Antibody variants at the surface of a Rhodococcus opacus serine protease

The target was a serine protease from Rhodococcus opacus, possibly a single domain of it: MGLAVPINSTTRQIIAALVSAGRVRRAWLGIAGMQVPLPPKLQGRIGSKTGLQVAGVSPGSPAAEAGLRRGDIMVELDGKPIVTTTAVQRLMVEDAIDRQIEITVWRNGALVDVFARPRELAA

The starting binder was an antibody Fv with a heavy chain (HC) and a light chain (LC): VH: EVQLVQSGAEVKKPGASVKVSCKASGYTFTDYMMHWVRQAPGQGLEWIGGIILRSGNTIYRRKFQGRVTMTADTSTSTVYMELSSLRSEDTAVYYCARLADGPFDYWGQGTLVTVSS VL: DVQVTQSPSSLSASVGDRVTITCRSSQSLDLIQGVLALSWYLHKPGKAPQLLIYEASFRASGVPDRFSGSGSGTDFTLTISSLQPEDFATYYCMQTWDFPITFGQGTKVEIK

The site spanned target strand residues I31, A32 and A55 to V57, the loop from S58 to G60, and a flank formed by W28 and the C-terminal tail. Target E65, R70 and R119 supplied charges. The LC covered the strands and tail, while the HC reached target W28, P59, G60, E65 and R119. Residues are numbered sequentially along each chain. Every structure and binding outcome here came from prediction, and none from measurement.

Round 1 tried LC I32V + F99V. LC I32 had formed a backbone hydrogen bond with target I31 and rested against I31, T85 and V88, while LC F99 lay on target P59 and A64. Predicted affinity fell sharply, and the antibody could not be placed reliably. The smaller side chains may have left hydrophobic surface uncovered, though neither change was isolated.

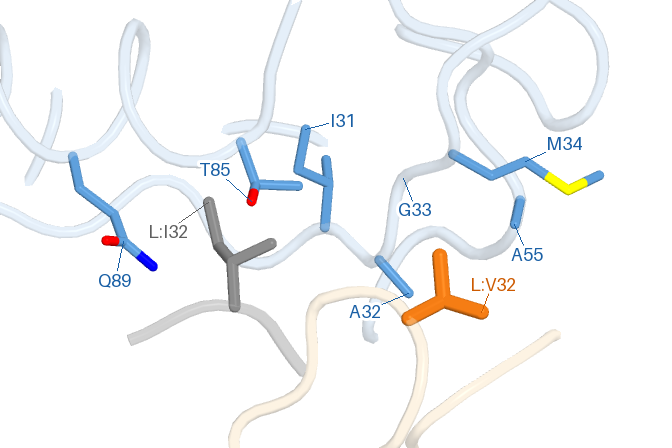
LC I32V is overlaid on the earlier pose near target I31, T85 and Q89, with the old side chain gray, the new one orange and target residues blue. Only one of the repeated predictions is pictured each time, with dashes for its possible hydrogen bonds; the text follows the consensus of the predictions, so the two can differ.

In round 2, HC L99Q replaced a CDR-H3 leucine that touched target P59 and G60. Predicted affinity was essentially unchanged, and leucine stayed. Glutamine still touched both residues and hydrogen bonded to their backbones, but the cost of burying a polar group, or lost LC contacts with target W28 and P59, may have offset the gain.

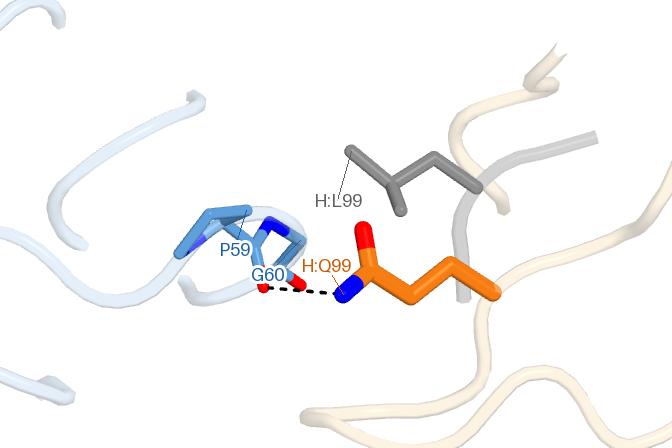
HC L99Q is shown beside target P59 and G60.

Round 3 combined LC L31D + I101M. The leucine had sat against target I31, A32 and S58, and the isoleucine against target P59. The pair was expected to hurt badly and gave no dependable complex. A charge on a largely nonpolar patch was a plausible cause, but the methionine could also have contributed.

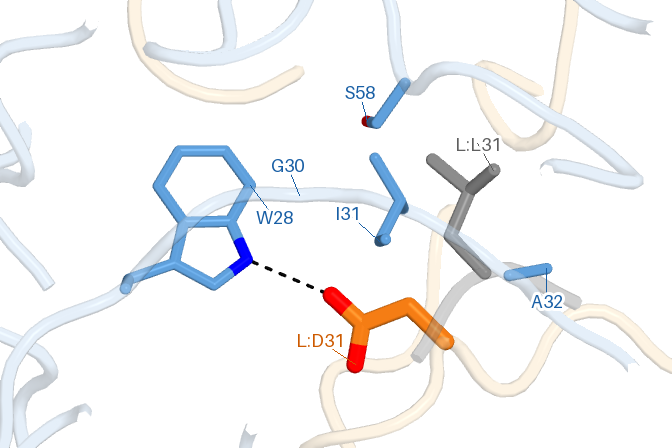
LC L31D is shown with target W28, I31, A32 and S58.

LC D30W + F58Y followed in round 4, altering an aspartate that only grazed target A32 and a phenylalanine lying on target A123. The changes were predicted to diminish binding greatly. No trustworthy pose emerged, and the sparse original contacts did not explain the loss.

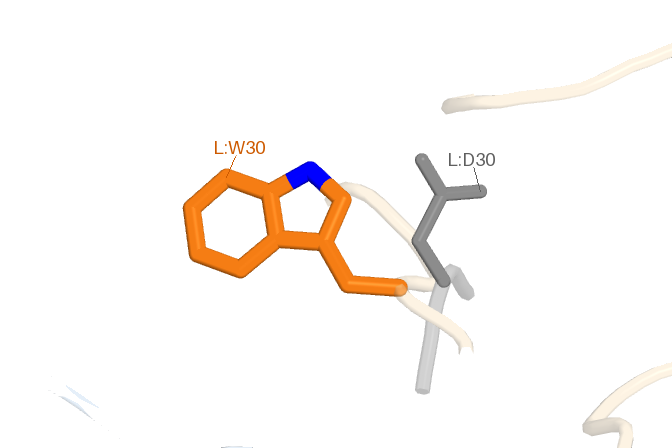
LC D30W is overlaid on the earlier pose, with no target residue near enough to draw.

Round 5 tested LC Q33F alone. This CDR-L1 glutamine had hydrogen bonded to the backbone of target A27 while touching target W28 and L121. Predicted affinity dropped steeply, leaving the binding mode uncertain. Phenylalanine could not supply that hydrogen bond, and its ring may have been too bulky.

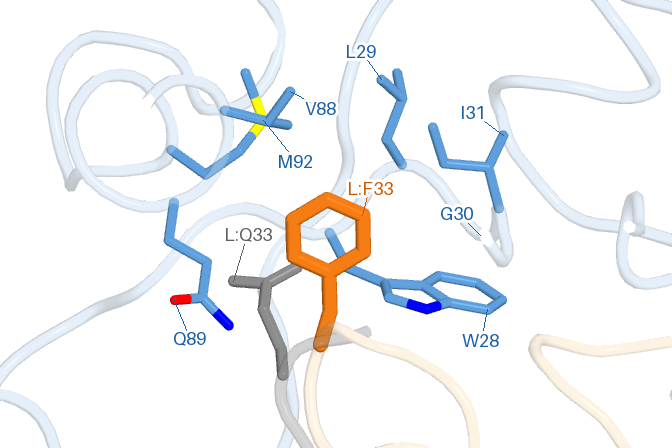
LC Q33F is shown among target W28, I31, V88, Q89 and M92.

Round 6 applied LC Q33Y to the same glutamine beside target A27, W28 and L121. This too was expected to hurt severely, again without a reliable pose. A hydroxyl did not rescue the ring, suggesting that the position depended on the slim, flexible shape and amide of glutamine.

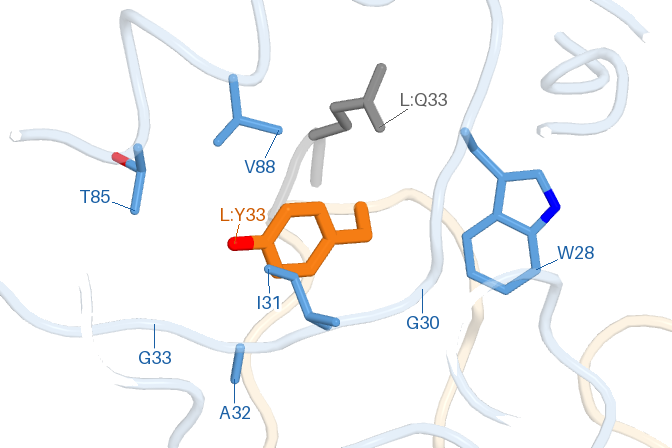
LC Q33Y is overlaid on the earlier pose near target W28, I31, T85 and V88.

In round 7, LC W97F changed the CDR-L3 tryptophan covering target A32, A55 and G56. Predicted affinity rose, and the variant became the best design so far. Phenylalanine covered the same residues, and neighbouring LC D98 now also packed against target R70. The smaller ring probably sat more comfortably over these small strand residues.

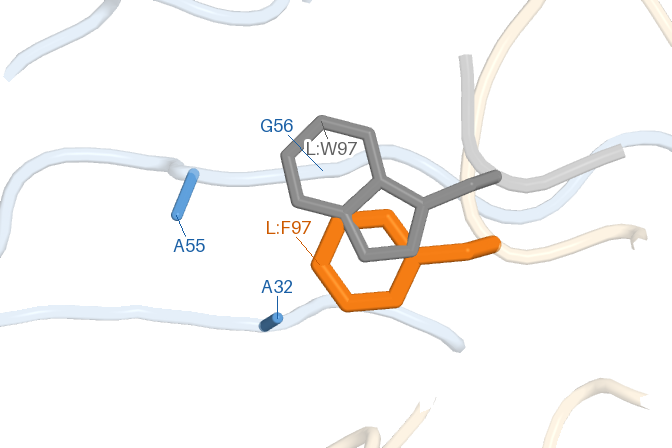
LC W97F is shown over target A32, A55 and G56.

Building on that design, round 8 introduced HC G102S + LC F99L. The glycine had only brushed target P59, whereas the phenylalanine pressed against it. A large fall in predicted affinity followed, with no well-defined complex. Serine may have disturbed the CDR-H3 conformation, or leucine may have matched the proline less well than a flat ring.

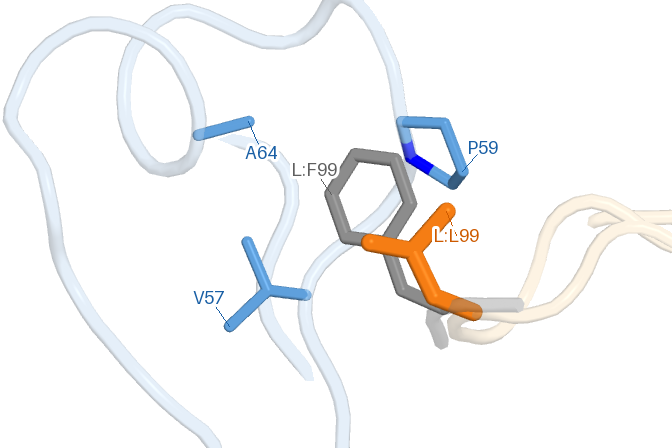
LC F99L is shown near target V57, P59 and A64.

Round 9 paired HC D101N + LC F97T. The aspartate had touched target W28 and formed a salt bridge with target R119, and the phenylalanine covered target A32, A55 and G56. Together they were predicted to diminish binding heavily, and the pose was unresolved. Losing the charge, the aromatic surface or both could have been responsible.

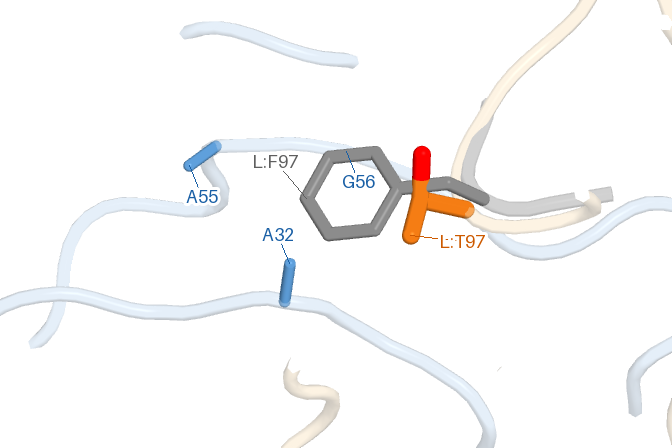
LC F97T is shown with target A32, A55 and G56.

Round 10 made the single change LC D98I. The aspartate had contacted target G56, hydrogen bonded to the target V57 backbone and formed a salt bridge with target R70. Predicted affinity fell far below that of the best design so far, with no credible pose. The likely reason was that isoleucine could replace neither polar interaction.

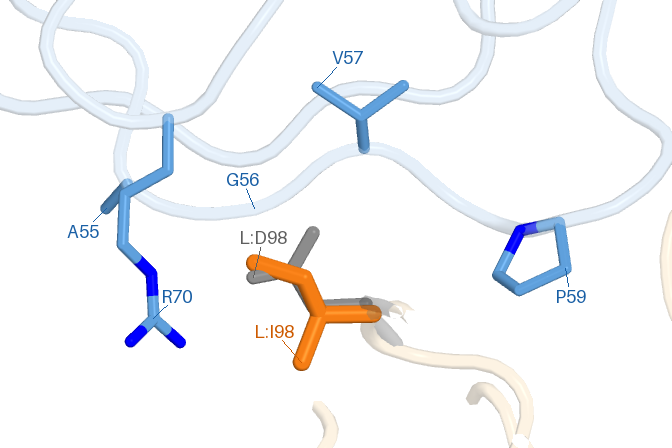
LC D98I is shown beside target G56, V57 and R70.

In round 11, HC I52R + LC D98Y changed that same partner of target R70 along with an isoleucine resting on target E65. The combination was expected to hurt greatly and yielded no reliable structure. This was consistent with a need for the aspartate, although the effect of the arginine could not be separated.

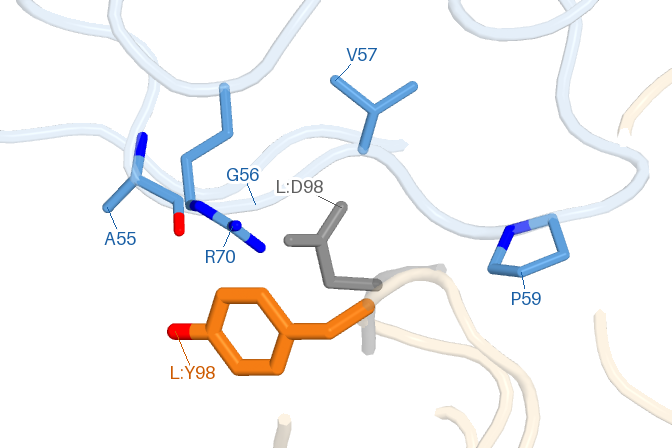
LC D98Y is overlaid on the earlier pose near target G56, V57 and R70.

Round 12 examined LC F99M, replacing the ring on target P59. Predicted affinity fell. Methionine still reached the proline, but contacts disappeared between HC I52 and target E65, HC L99 and target G60, and LC L31 and target S58. The rigid ring may therefore have helped seat the surrounding loops.

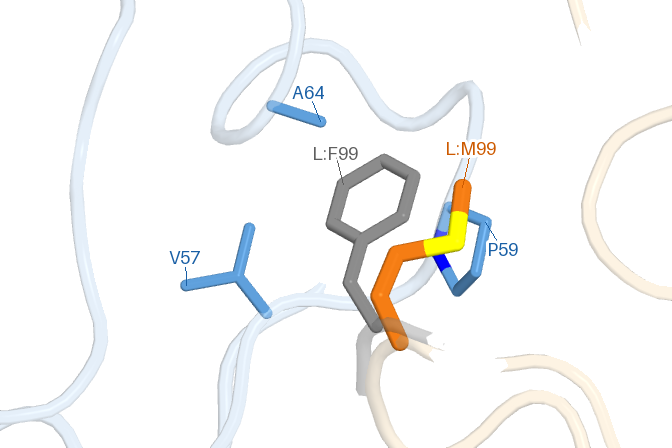
LC F99M is shown with target V57, P59 and A64.

Round 13 reversed a CDR-L2 charge with LC E55K, at a glutamate that had no consistent contact with the target. The change was predicted to boost binding and was carried forward. Lysine hydrogen bonded to the backbone of target A122, so its long side chain probably helped hold the tail by offering a donor that glutamate lacked.

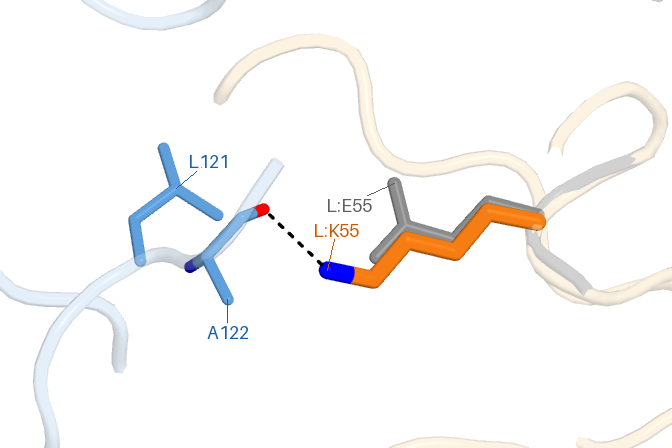
LC E55K is shown beside target L121 and A122.

Round 14 brought HC M33N + L99I. In the best design so far, the methionine touched target G60 and A64, and the leucine target P59 and G60. Predicted affinity rose, and both changes were kept. Asparagine hydrogen bonded to target E65, while isoleucine preserved the contacts of leucine. The new bond may have contributed, but neither change was tested alone.

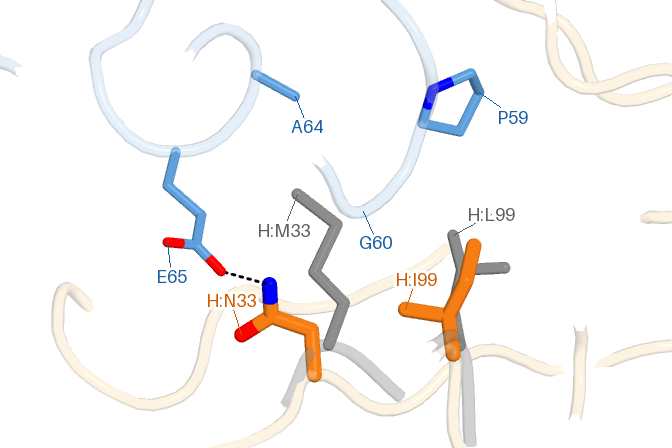
HC M33N + L99I is shown with target P59, G60, A64 and E65.

In round 15, HC D101W replaced the aspartate that touched target W28 and paired with target R119. It was expected to hurt. Tryptophan still met target W28, but the salt bridge vanished, and CDR-L1 lost contacts with target W28, V88 and M92. Added bulk apparently could not compensate for the charge.

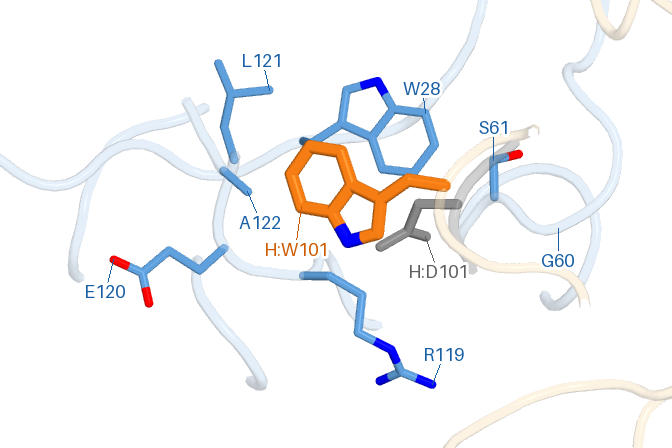
HC D101W is shown near target W28, R119 and L121.

Round 16 tried HC D101Y at the same contact with target W28 and R119. Predicted affinity again declined. Tyrosine lay against both residues without forming a salt bridge, and LC Q33 and V35 lost touch with target W28. Both aromatic variants thus pointed to a preference for a small acid here.

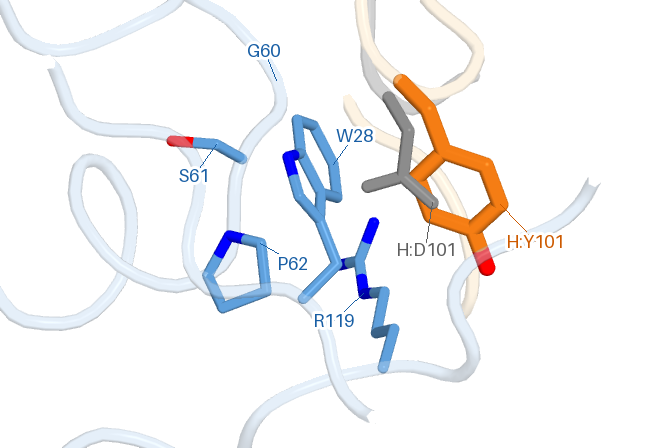
HC D101Y is shown near target W28, P62 and R119.

Round 17 introduced LC L31Y at the leucine on target I31, A32 and S58. The change was predicted to diminish binding markedly. Tyrosine nevertheless kept those contacts, reached target W28 and G30, and hydrogen bonded to the target backbone at V57 and S58. LC I32 shifted from target V88 toward A32 and Q89, so the ring may have displaced its own loop, but the contacts alone did not explain so large a loss.

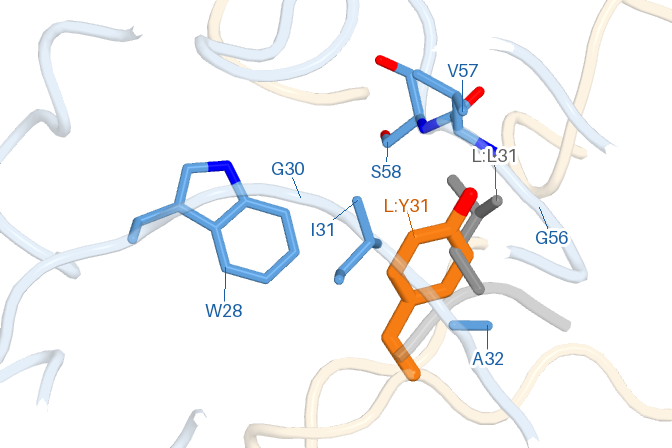
LC L31Y is shown among target W28, I31, A32, V57 and S58.

The best design overall came from round 14 and carried HC M33N + L99I and LC E55K + W97F. Its predicted affinity was far above that of the start, and its interface was modelled with confidence.

Its sequence was: VH: EVQLVQSGAEVKKPGASVKVSCKASGYTFTDYNMHWVRQAPGQGLEWIGGIILRSGNTIYRRKFQGRVTMTADTSTSTVYMELSSLRSEDTAVYYCARIADGPFDYWGQGTLVTVSS VL: DVQVTQSPSSLSASVGDRVTITCRSSQSLDLIQGVLALSWYLHKPGKAPQLLIYKASFRASGVPDRFSGSGSGTDFTLTISSLQPEDFATYYCMQTFDFPITFGQGTKVEIK

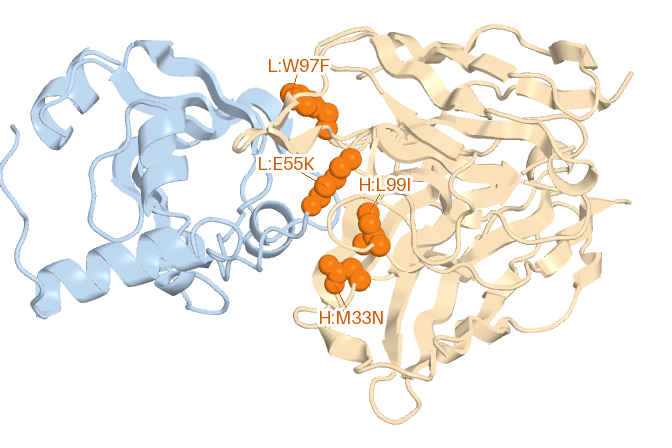
The whole final complex is shown with the target pale blue, the binder pale orange and the side chains that differ from the start as orange spheres.

Against this target, the predictions favored closely fitting hydrophobic side chains over the strands and the proline loop. LC L31 and I32 lay around target I31, LC F97 was preferred to tryptophan over target A32, A55 and G56, and LC F99, LC I101 and HC I99 surrounded target P59. Phenylalanine was the best residue tried at LC 99, whereas HC 99 tolerated glutamine. Backbone hydrogen bonds from LC I32 and F97 to target I31 and V57 accompanied this packing.

Around that core, the predictions favored specific polar partners: aspartates at LC 98 and HC 101 for target R70 and R119, glutamine at LC 33 for the target A27 backbone, and lysine at LC 55 for the target tail. Asparagine at HC 33, facing target E65, was supported only together with HC I99. They argued against removing either acid or placing aromatic rings at LC 31, LC 33 or HC 101, even where a larger side chain touched more of the target.